Nanobody substitutions at the interface with ribonuclease VapC

The target was ribonuclease VapC from Thermoprotei.

Target sequence: MTSYTEKVVIDTSYFVAYLNKRDRHHAEALKLSKVLENYHPYITDHILDELVTYFSYRVDRRHAASVAEAILKKIDEGGLDIVLADREILTQALTYLKKYDRDLSFTDCITLATMDQLATSHILTFDSDFDNVTLLKTRKRVVNIRWLY

Starting nanobody, numbered sequentially along the chain: QVQLVESGGGLVQAGGSLRLSCAASGRILSPEGTGWFRQAQGKEREFVATIKRVGGSTYYTNSVKGRFTISRDDATNTVYLQMNSLKPEDTAIYYCAAELLFFSGGHLSEKSADYWGQGTQVTVSS

Predicted complex (target, then binder):
């Protein structure tokens, strides 16, 4: 019935695993890159921020810039989309932060609010903090595509 | 920082063989796509071959099919280009290039490459 591709939000842990061959999830991240071909992938600006910070401290600033430039190039090519956190997303993220007494970071809450705005329940992450989360706006349970293939 | 370092270039007689190597000197980053481009004097840089990390799919420009073979050693993060039956037309500077991320079924291109090597000269004499 539908003719459009399902949306997925990708978090920092996936990109780290994909790019860092020493990451314990590296091999799984490579396999999941094929699964991503079936989705319309999104990130948030906060995820880009986290990636730059991670590689800046783990490697160096030139590598961090190179990763960011590669991501921006994929956005320009239409292979990845970015959602900027506006006031509505930030406000919804604060609602998640107050409601879920868990180890969800504010970036995680922005990811959930972004999923609400995109009307998707699908995430790609290696972070178990998203397990058993229900989206507040759509009332759908978060589905980690890591487990669907 | 990640640098791509080519080696194995040189002077060879027509019909001969060379093997080029491309090693990534970075400690952490693992590119999804790696490949070779070449630039003959006075010409634009052209694609030669690429290999994807996942699945190991290869793609070659038509003029080298059957003569060149690209391969990868994942343990050393090194990509090789075996060049057989070399012709004077293969004379060029050969550049290694890498693309960090794939989200489509496309091939490594000059625009999609995120890193480039310095180049290694290959000269094929008659």
């Amino acid at each position: 019935m539908t003719s459009y591709t399902e949306k997925v939000v990708i978090d920092t842990s996936y990109f780290v695993a994909y790019l860092n061959k020493r990451d314990r999830h590296h091999a799984e991240a490579l396999k999941l890159s094929k699964v991503l071909e079936n989705y319309h992938p999104y990130i948030t600006d906060h995820i880009l921020d986290e990636l730059v910070t991670y590689f800046s401290y783990r490697v160096d600033r030139r590598h961090a810039a190179s990763v960011a430039e590669a991501i921006l190039k994929k956005i320009d090519e239409g292979g990845l989309d970015i959602v900027l956190a506006d006031r509505e997303i930030l406000t919804q993220a604060l609602t998640y932060l107050k409601k879920y007494d868990r180890d969800l970071s504010f970036t995680d809450c922005i990811t959930l609010a972004t999923m609400d705005q995109l009307a998707t329940s699908h995430i790609l992450t290696f972070d178990s903090d998203f397990d058993n989360v229900t989206l507040l706006k759509t009332r759908k349970r978060v589905v980690n595509i890591r487990w669907l293939y | 920082q990640v640098q791509l370092v080519e080696s194995g270039g040189g002077l060879v007689q027509a019909g001969g063989s060379l093997r080029l190597s491309c090693a990534a000197s970075g400690r952490i980053l693992s590119p999804e796509g790696t490949g070779w481009f070449r630039q003959a004097q006075g010409k634009e840089r052209e694609f030669v071959a690429t290999i994807k990390r996942v699945g190991g799919s290869t793609y070659y420009t038509n003029s080298v099919k059957g003569r060149f073979t690209i391969s990868r050693d994942d343990a050393t993060n090194t990509v090789y280009l075996q060049m057989n039956s070399l012709k004077p037309e293969d004379t060029a500077i050969y550049y290694c290039a890498a693309e960090l991320l794939f989200f489509s079924g496309g091939h490594l291109s000059e625009k999609s490459a995120d890193y480039w090597g310095q180049g290694t000269q290959v000269t094929v004499s008659s």

All structures were computer models, and the binding effects were predicted from them, not measured.

1. Carrying binder substitutions Val54 to Asp and Phe102 to Leu, the modelled complex appeared less stable than the starting one. Val54 in CDR2 had rested against target Leu30, while Phe102 in CDR3 had only grazed target Tyr18 and Lys74. The mutant could not be placed reliably, so its contacts were unknown. A carboxylate beside a leucine may have been unfavorable, but either substitution could have been responsible. The starting design remained the parent sequence.

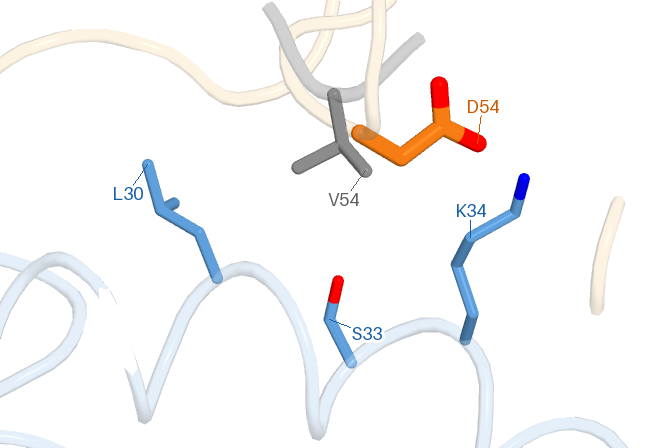
Binder Val54 to Asp, with the old side chain gray, the new one orange, and target Leu30, Ser33 and Lys34 blue. Only one of the repeated predictions is pictured each time, with dashes for its possible hydrogen bonds; the discussion ignores those that don't recur across predictions.

2. Leu100 to Phe and Leu101 to Phe, both in CDR3, seemed to diminish predicted affinity. Binder Leu100 had touched target Leu19 and Ala70, and Leu101 had sat among target Phe15, Tyr18, Leu19 and Ile71. No dependable binding geometry emerged. The rings were perhaps too bulky for this hydrophobic patch, and the leucines stayed.

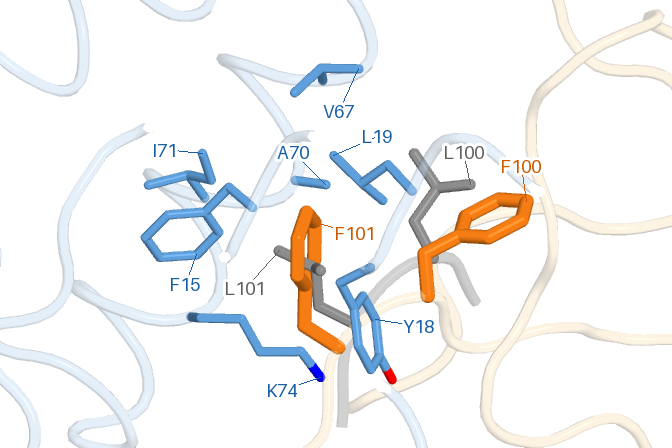
Binder Leu100 to Phe and Leu101 to Phe, with target Phe15, Tyr18, Leu19, Val67, Ala70, Ile71 and Lys74.

3. Judged against the parent sequence, Phe102 to Pro and Gly105 to Lys in CDR3 conferred greatly improved predicted binding. Where the phenylalanine had hardly engaged, Pro102 settled against target Tyr18 and Ser33, and its backbone hydrogen-bonded to target Lys74. Position 105 made no lasting contact before or after. Nearby, binder Phe103 reached target Ile10, although binder Leu100 and Leu101 lost target Leu19 and Tyr18, respectively. Proline may have stiffened the loop in a suitable shape, but it was not tested alone. Both substitutions were carried forward.

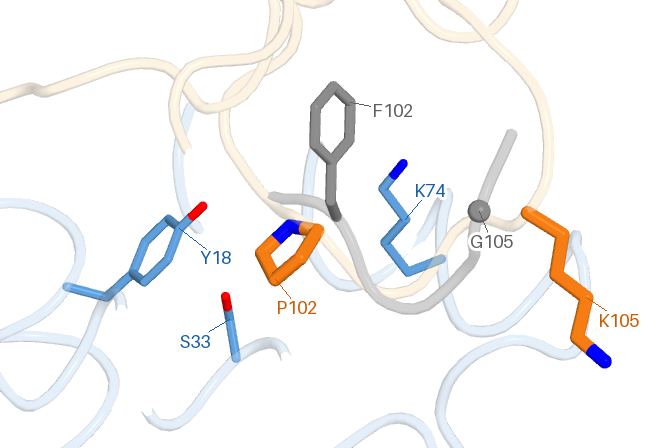
Binder Phe102 to Pro and Gly105 to Lys, with target Tyr18, Ser33 and Lys74.

4. With Ile28 to Tyr in CDR1 and Leu101 to Ile in CDR3 swapped in, the nanobody ended up a much stronger predicted binder. Tyr28 kept the old contacts with target Asn20, Phe55 and Val59, added target Arg58, and made a backbone hydrogen bond to target His63. Binder Gly26 and Arg27 gained backbone hydrogen bonds to target Lys21, while binder Ser30 lost its own to target Leu19. Ile101 retained target Leu19, Ala70, Ile71 and Lys74 but gave up Phe15. The gains suggested a better seated CDR1, though the two effects could not be separated. This mutant became the parent sequence.

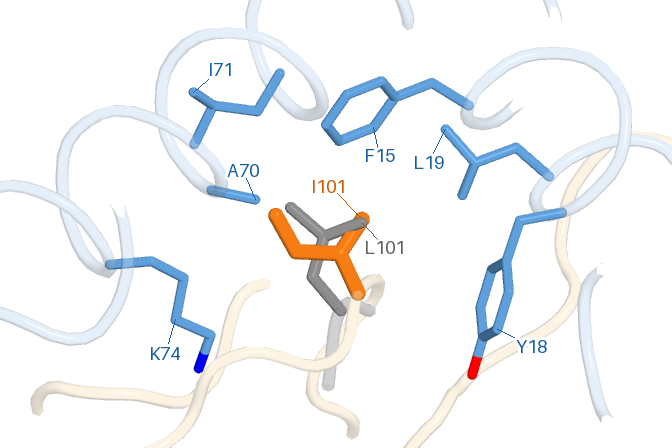
Binder Leu101 to Ile, with target Phe15, Tyr18, Leu19, Ala70, Ile71 and Lys74.

5. There was reason to expect that Glu32 to His in CDR1 and Lys111 to Arg in CDR3 made binding stronger. Like the glutamate, His32 lay against target Tyr18 and hydrogen-bonded to it, and Arg111 kept the backbone hydrogen bond to target Lys73. Binder Ser30 gained a hydrogen bond to target His26, but binder Gly26 lost its bond to target Lys21, and some CDR3 packing disappeared. These contacts did not clearly explain the gain. Both substitutions joined the parent sequence.

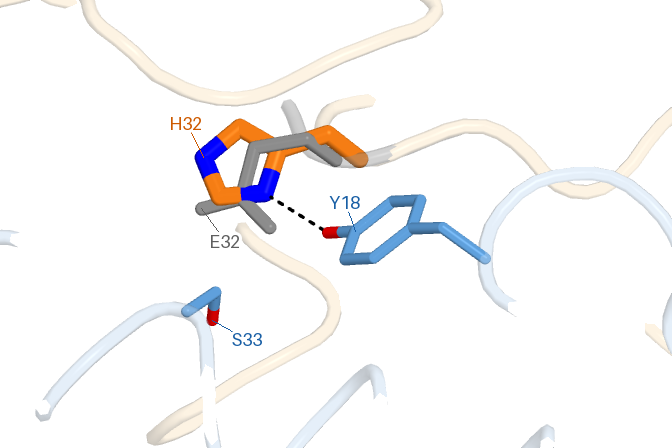
Binder Glu32 to His, with target Tyr18 and Ser33.

6. Leu29 to Met and Ser30 to Arg in CDR1 likely disfavored complex formation, according to the prediction. Position 29 only brushed the target with either side chain. Arg30 spread across target Leu19, Lys21 and His26, but lost the serine's hydrogen bond to His26 and put a positive charge near that lysine. Repulsion and the missing bond were plausible causes, and neither substitution was kept.

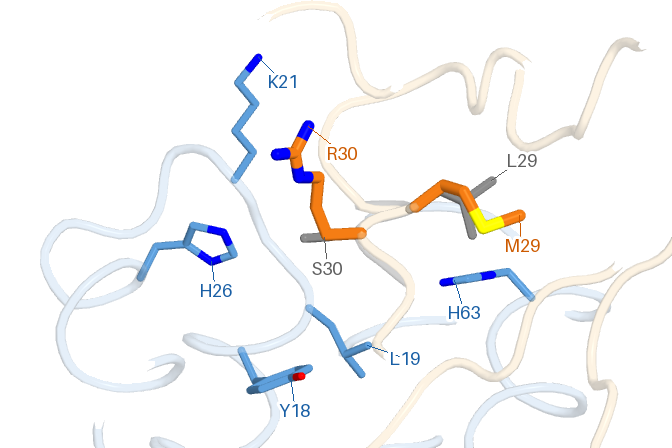
Binder Leu29 to Met and Ser30 to Arg, with target Tyr18, Leu19, Lys21, His26 and His63.

7. Carrying Ser30 to Pro and Pro102 to Ser, the modelled complex appeared far less stable than that of the parent sequence. Binder Pro30 touched target Lys21 in place of Leu19 and His26. Binder Ser102 traded packing against target Tyr18 and Ser33 for a backbone hydrogen bond to Tyr18. Binder Tyr28 also lost its hold on target Arg58 and His63. Adding a proline to one loop and removing one from another may have disturbed both, and the mutant was dropped.

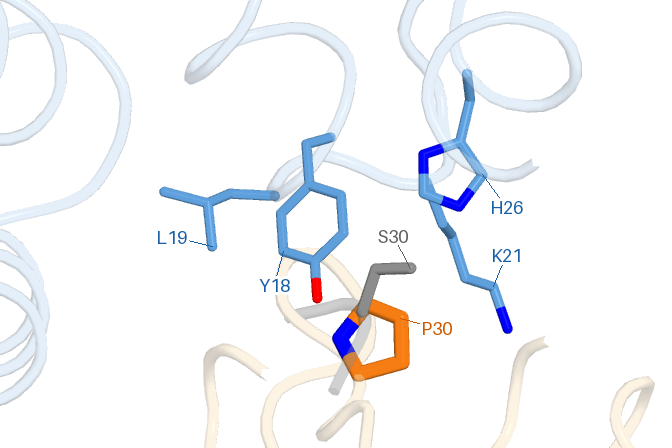
Binder Ser30 to Pro, with target Tyr18, Leu19, Lys21 and His26.

8. Ser30 to Arg, now with Ser112 to Asn in CDR3, seemed to diminish predicted affinity. Binder Arg30 again approached the like charge of target Lys21 and lacked the hydrogen bond to target His26. Position 112 remained peripheral, skimming target Lys73 and now also Lys74 and Glu77. A second setback with a different partner pointed toward the arginine, without proving it responsible. The parent sequence was retained.

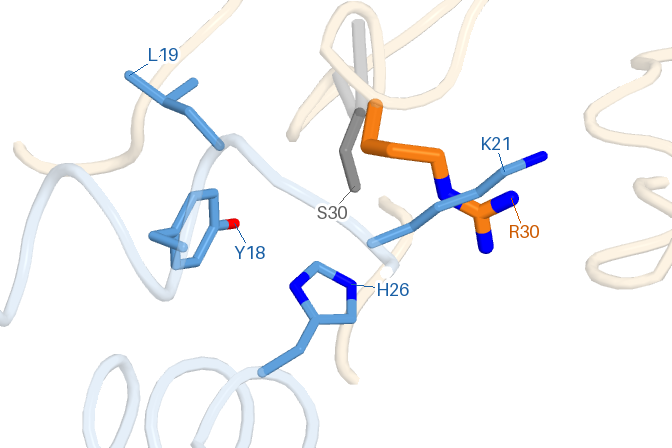
Binder Ser30 to Arg, with target Tyr18, Leu19, Lys21 and His26.

9. Judged against the parent sequence, Tyr28 to Thr and Leu100 to Trp conferred sharply diminished predicted binding. Binder Tyr28 had covered target Asn20, Phe55, Arg58 and Val59, with hydrogen bonds to Arg58 and His63, whereas Thr28 merely grazed target Leu19, Asn20 and Lys21. Binder Arg27 also lost its backbone bond to target Lys21. Trp100 kept target Val67 and Ala70 and added His63 and a hydrogen bond to Ser66, apparently without making up for the loosened CDR1. The mutant was discarded.

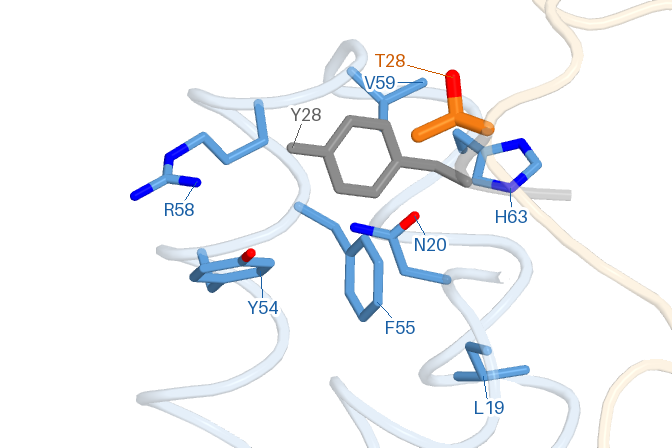
Binder Tyr28 to Thr, with target Leu19, Asn20, Tyr54, Phe55, Arg58, Val59 and His63.

10. With Tyr28 to Gln and Tyr115 to Gln swapped in, the nanobody ended up a much weaker predicted binder. Gln28 made only glancing contact with target Leu19 and Asn20. At the end of CDR3, Tyr115 had lain against target His63 and Ser66 and hydrogen-bonded to the histidine, but Gln115 found no stable partner. A flexible amide presumably could not replace a broad aromatic face at one or both sites, and the tyrosines stayed.

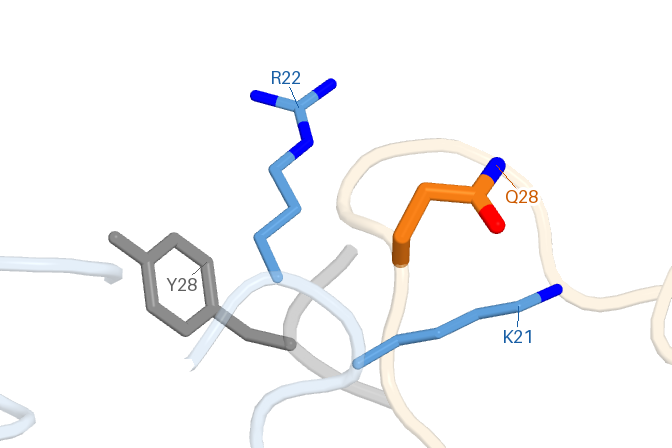
Binder Tyr28 to Gln, with the old binder overlaid on the new pose and target Lys21 and Arg22 drawn.

11. There was reason to expect that Gly55 to Pro in CDR2 and Ser104 to Gly in CDR3 made binding neither appreciably stronger nor weaker. Binder position 55 had no persistent contact in either form. Ser104 had leaned on target Lys74, while Gly104 only brushed target Lys74 and Glu77, suggesting that the serine's contact mattered little. The parent sequence was unchanged.

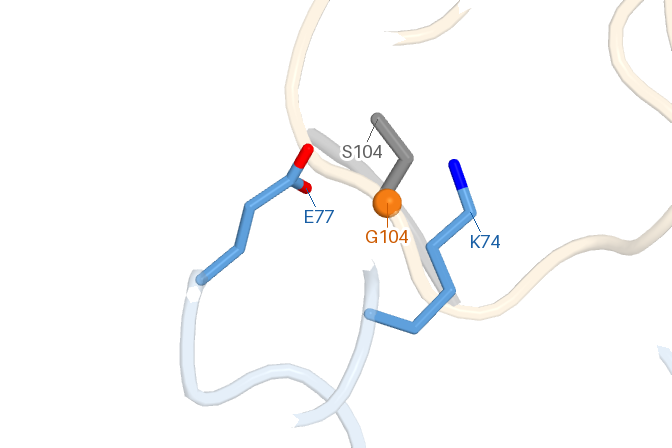
Binder Ser104 to Gly, with target Lys74 and Glu77.

12. Leu100 to Ile and Tyr115 to Ser likely disfavored complex formation, by a large predicted margin. Ile100 met target Val67 and Ala70 just as leucine had, but Ser115 lost the tyrosine's contacts with target His63 and Ser66. Binder Val2 and Tyr28 also slipped off target Val59 and Arg58, respectively. Loss of the ring at 115 was the likelier cause, although it was not isolated. Neither substitution was carried forward.

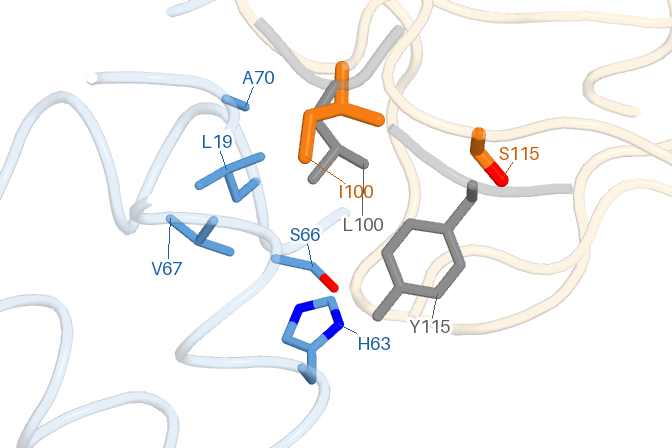
Binder Leu100 to Ile and Tyr115 to Ser, with target Leu19, His63, Ser66, Val67 and Ala70.

13. Carrying Ser30 to Leu and Pro102 to Val, the modelled complex appeared much less stable than that of the parent sequence. The new leucine touched target Lys21, giving up target Leu19 and the hydrogen bond to target His26. Val102 made a backbone hydrogen bond to target Tyr18 but lost the proline's packing, as serine had. Hydrophobicity alone therefore seemed a poor stand-in for the proline ring, though position 30 had changed both times. The mutant was set aside.

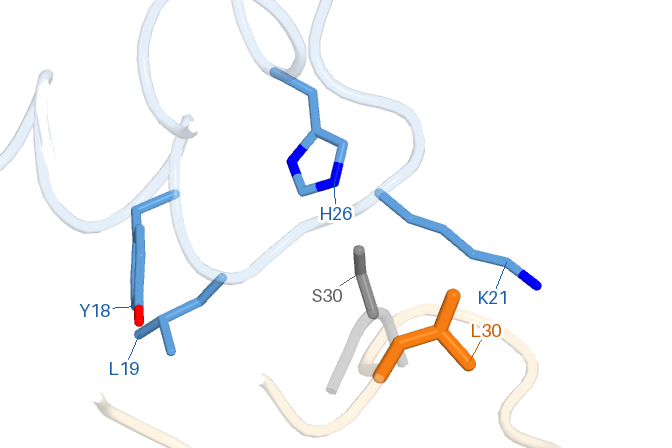
Binder Ser30 to Leu, with target Tyr18, Leu19, Lys21 and His26.

14. Ser104 to Tyr and Ser112 to Trp seemed to diminish predicted affinity. Binder Tyr104 extended the serine's contact with target Lys74 to Lys73 and Glu77, while Trp112, like the serine before it, scarcely reached target Lys73. Binder Pro102 lost target Ser33, but other contacts were gained, so the interface offered no clear explanation. Both serines were retained.

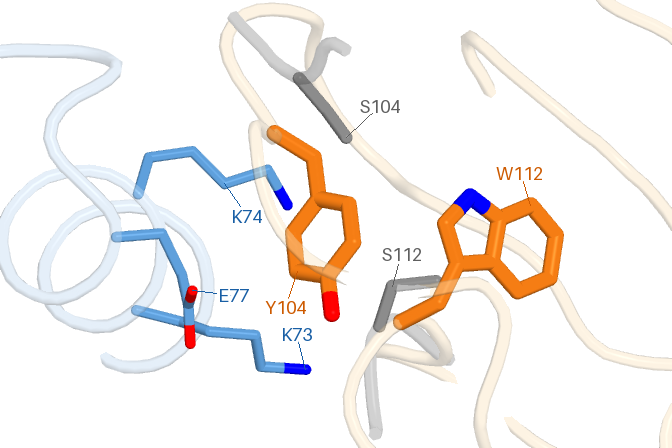
Binder Ser104 to Tyr and Ser112 to Trp, with target Lys73, Lys74 and Glu77.

15. Judged against the parent sequence, Tyr28 to Met and Ala113 to Gly conferred greatly diminished predicted binding. Met28 lost the tyrosine's packing and hydrogen bonds, keeping only a faint contact with target His63. As with threonine and glutamine there, binder Arg27 lost its backbone bond to target Lys21, and binder Val2 left target Val59. Gly113 in CDR3 preserved the backbone hydrogen bond to target Lys73, making position 28 the more probable cause. The mutant was not kept.

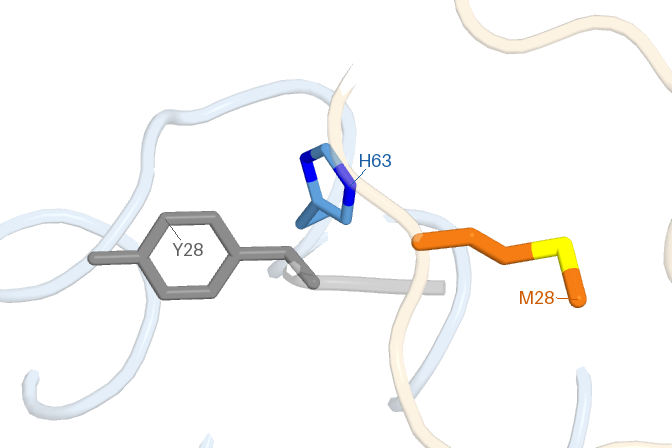
Binder Tyr28 to Met, with the old binder overlaid on the new pose and target His63 drawn.

The best design overall was mutant 5, predicted to bind far better than the start and modelled with a confident interface. It combined Ile28 to Tyr, Glu32 to His, Leu101 to Ile, Phe102 to Pro, Gly105 to Lys and Lys111 to Arg.

Final sequence: QVQLVESGGGLVQAGGSLRLSCAASGRYLSPHGTGWFRQAQGKEREFVATIKRVGGSTYYTNSVKGRFTISRDDATNTVYLQMNSLKPEDTAIYYCAAELIPFSKGHLSERSADYWGQGTQVTVSS

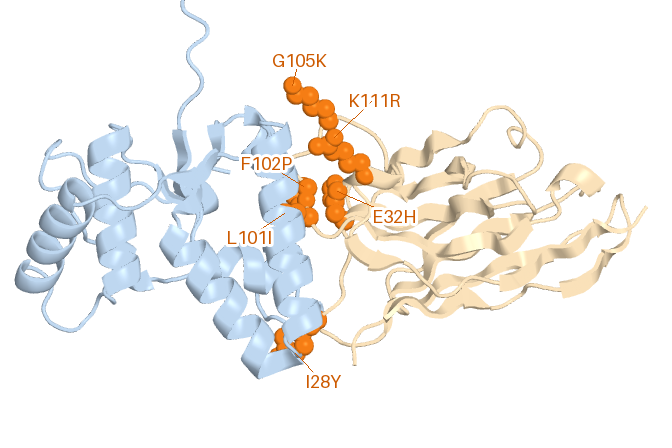
The whole final complex, with the target pale blue, the binder pale orange, and side chains that differ from the start as orange spheres.

The predictions favored a binder with a hydrophobic CDR3 core: aliphatic side chains at 100 and 101 against target Leu19, Val67, Ala70 and Ile71, proline at 102 against target Tyr18 and Ser33, and tyrosine at 115 beside target His63. In CDR1 they favored tyrosine at 28 across target Phe55, Arg58 and Val59, and a small hydrogen-bonding serine at 30 facing target His26, with histidine at 32 accommodated beside target Tyr18. Binder Phe103 filled a hydrophobic patch around target Ile10, Phe15 and Leu36, and binder Glu99 and Asp114 formed salt bridges with target Lys74 and Lys73, respectively, though none of these three was varied.

Because substitutions came in pairs, the preferences at single positions remained inferences. Within that limit, the predictions argued against removing the binder's aromatic rings at 28 and 115, replacing Pro102, or putting proline, leucine or a positive charge at 30, next to target Lys21. Mutants with new aromatic bulk at 100, 101, 104 or 112 also fared worse, even when the larger side chain touched more of the target.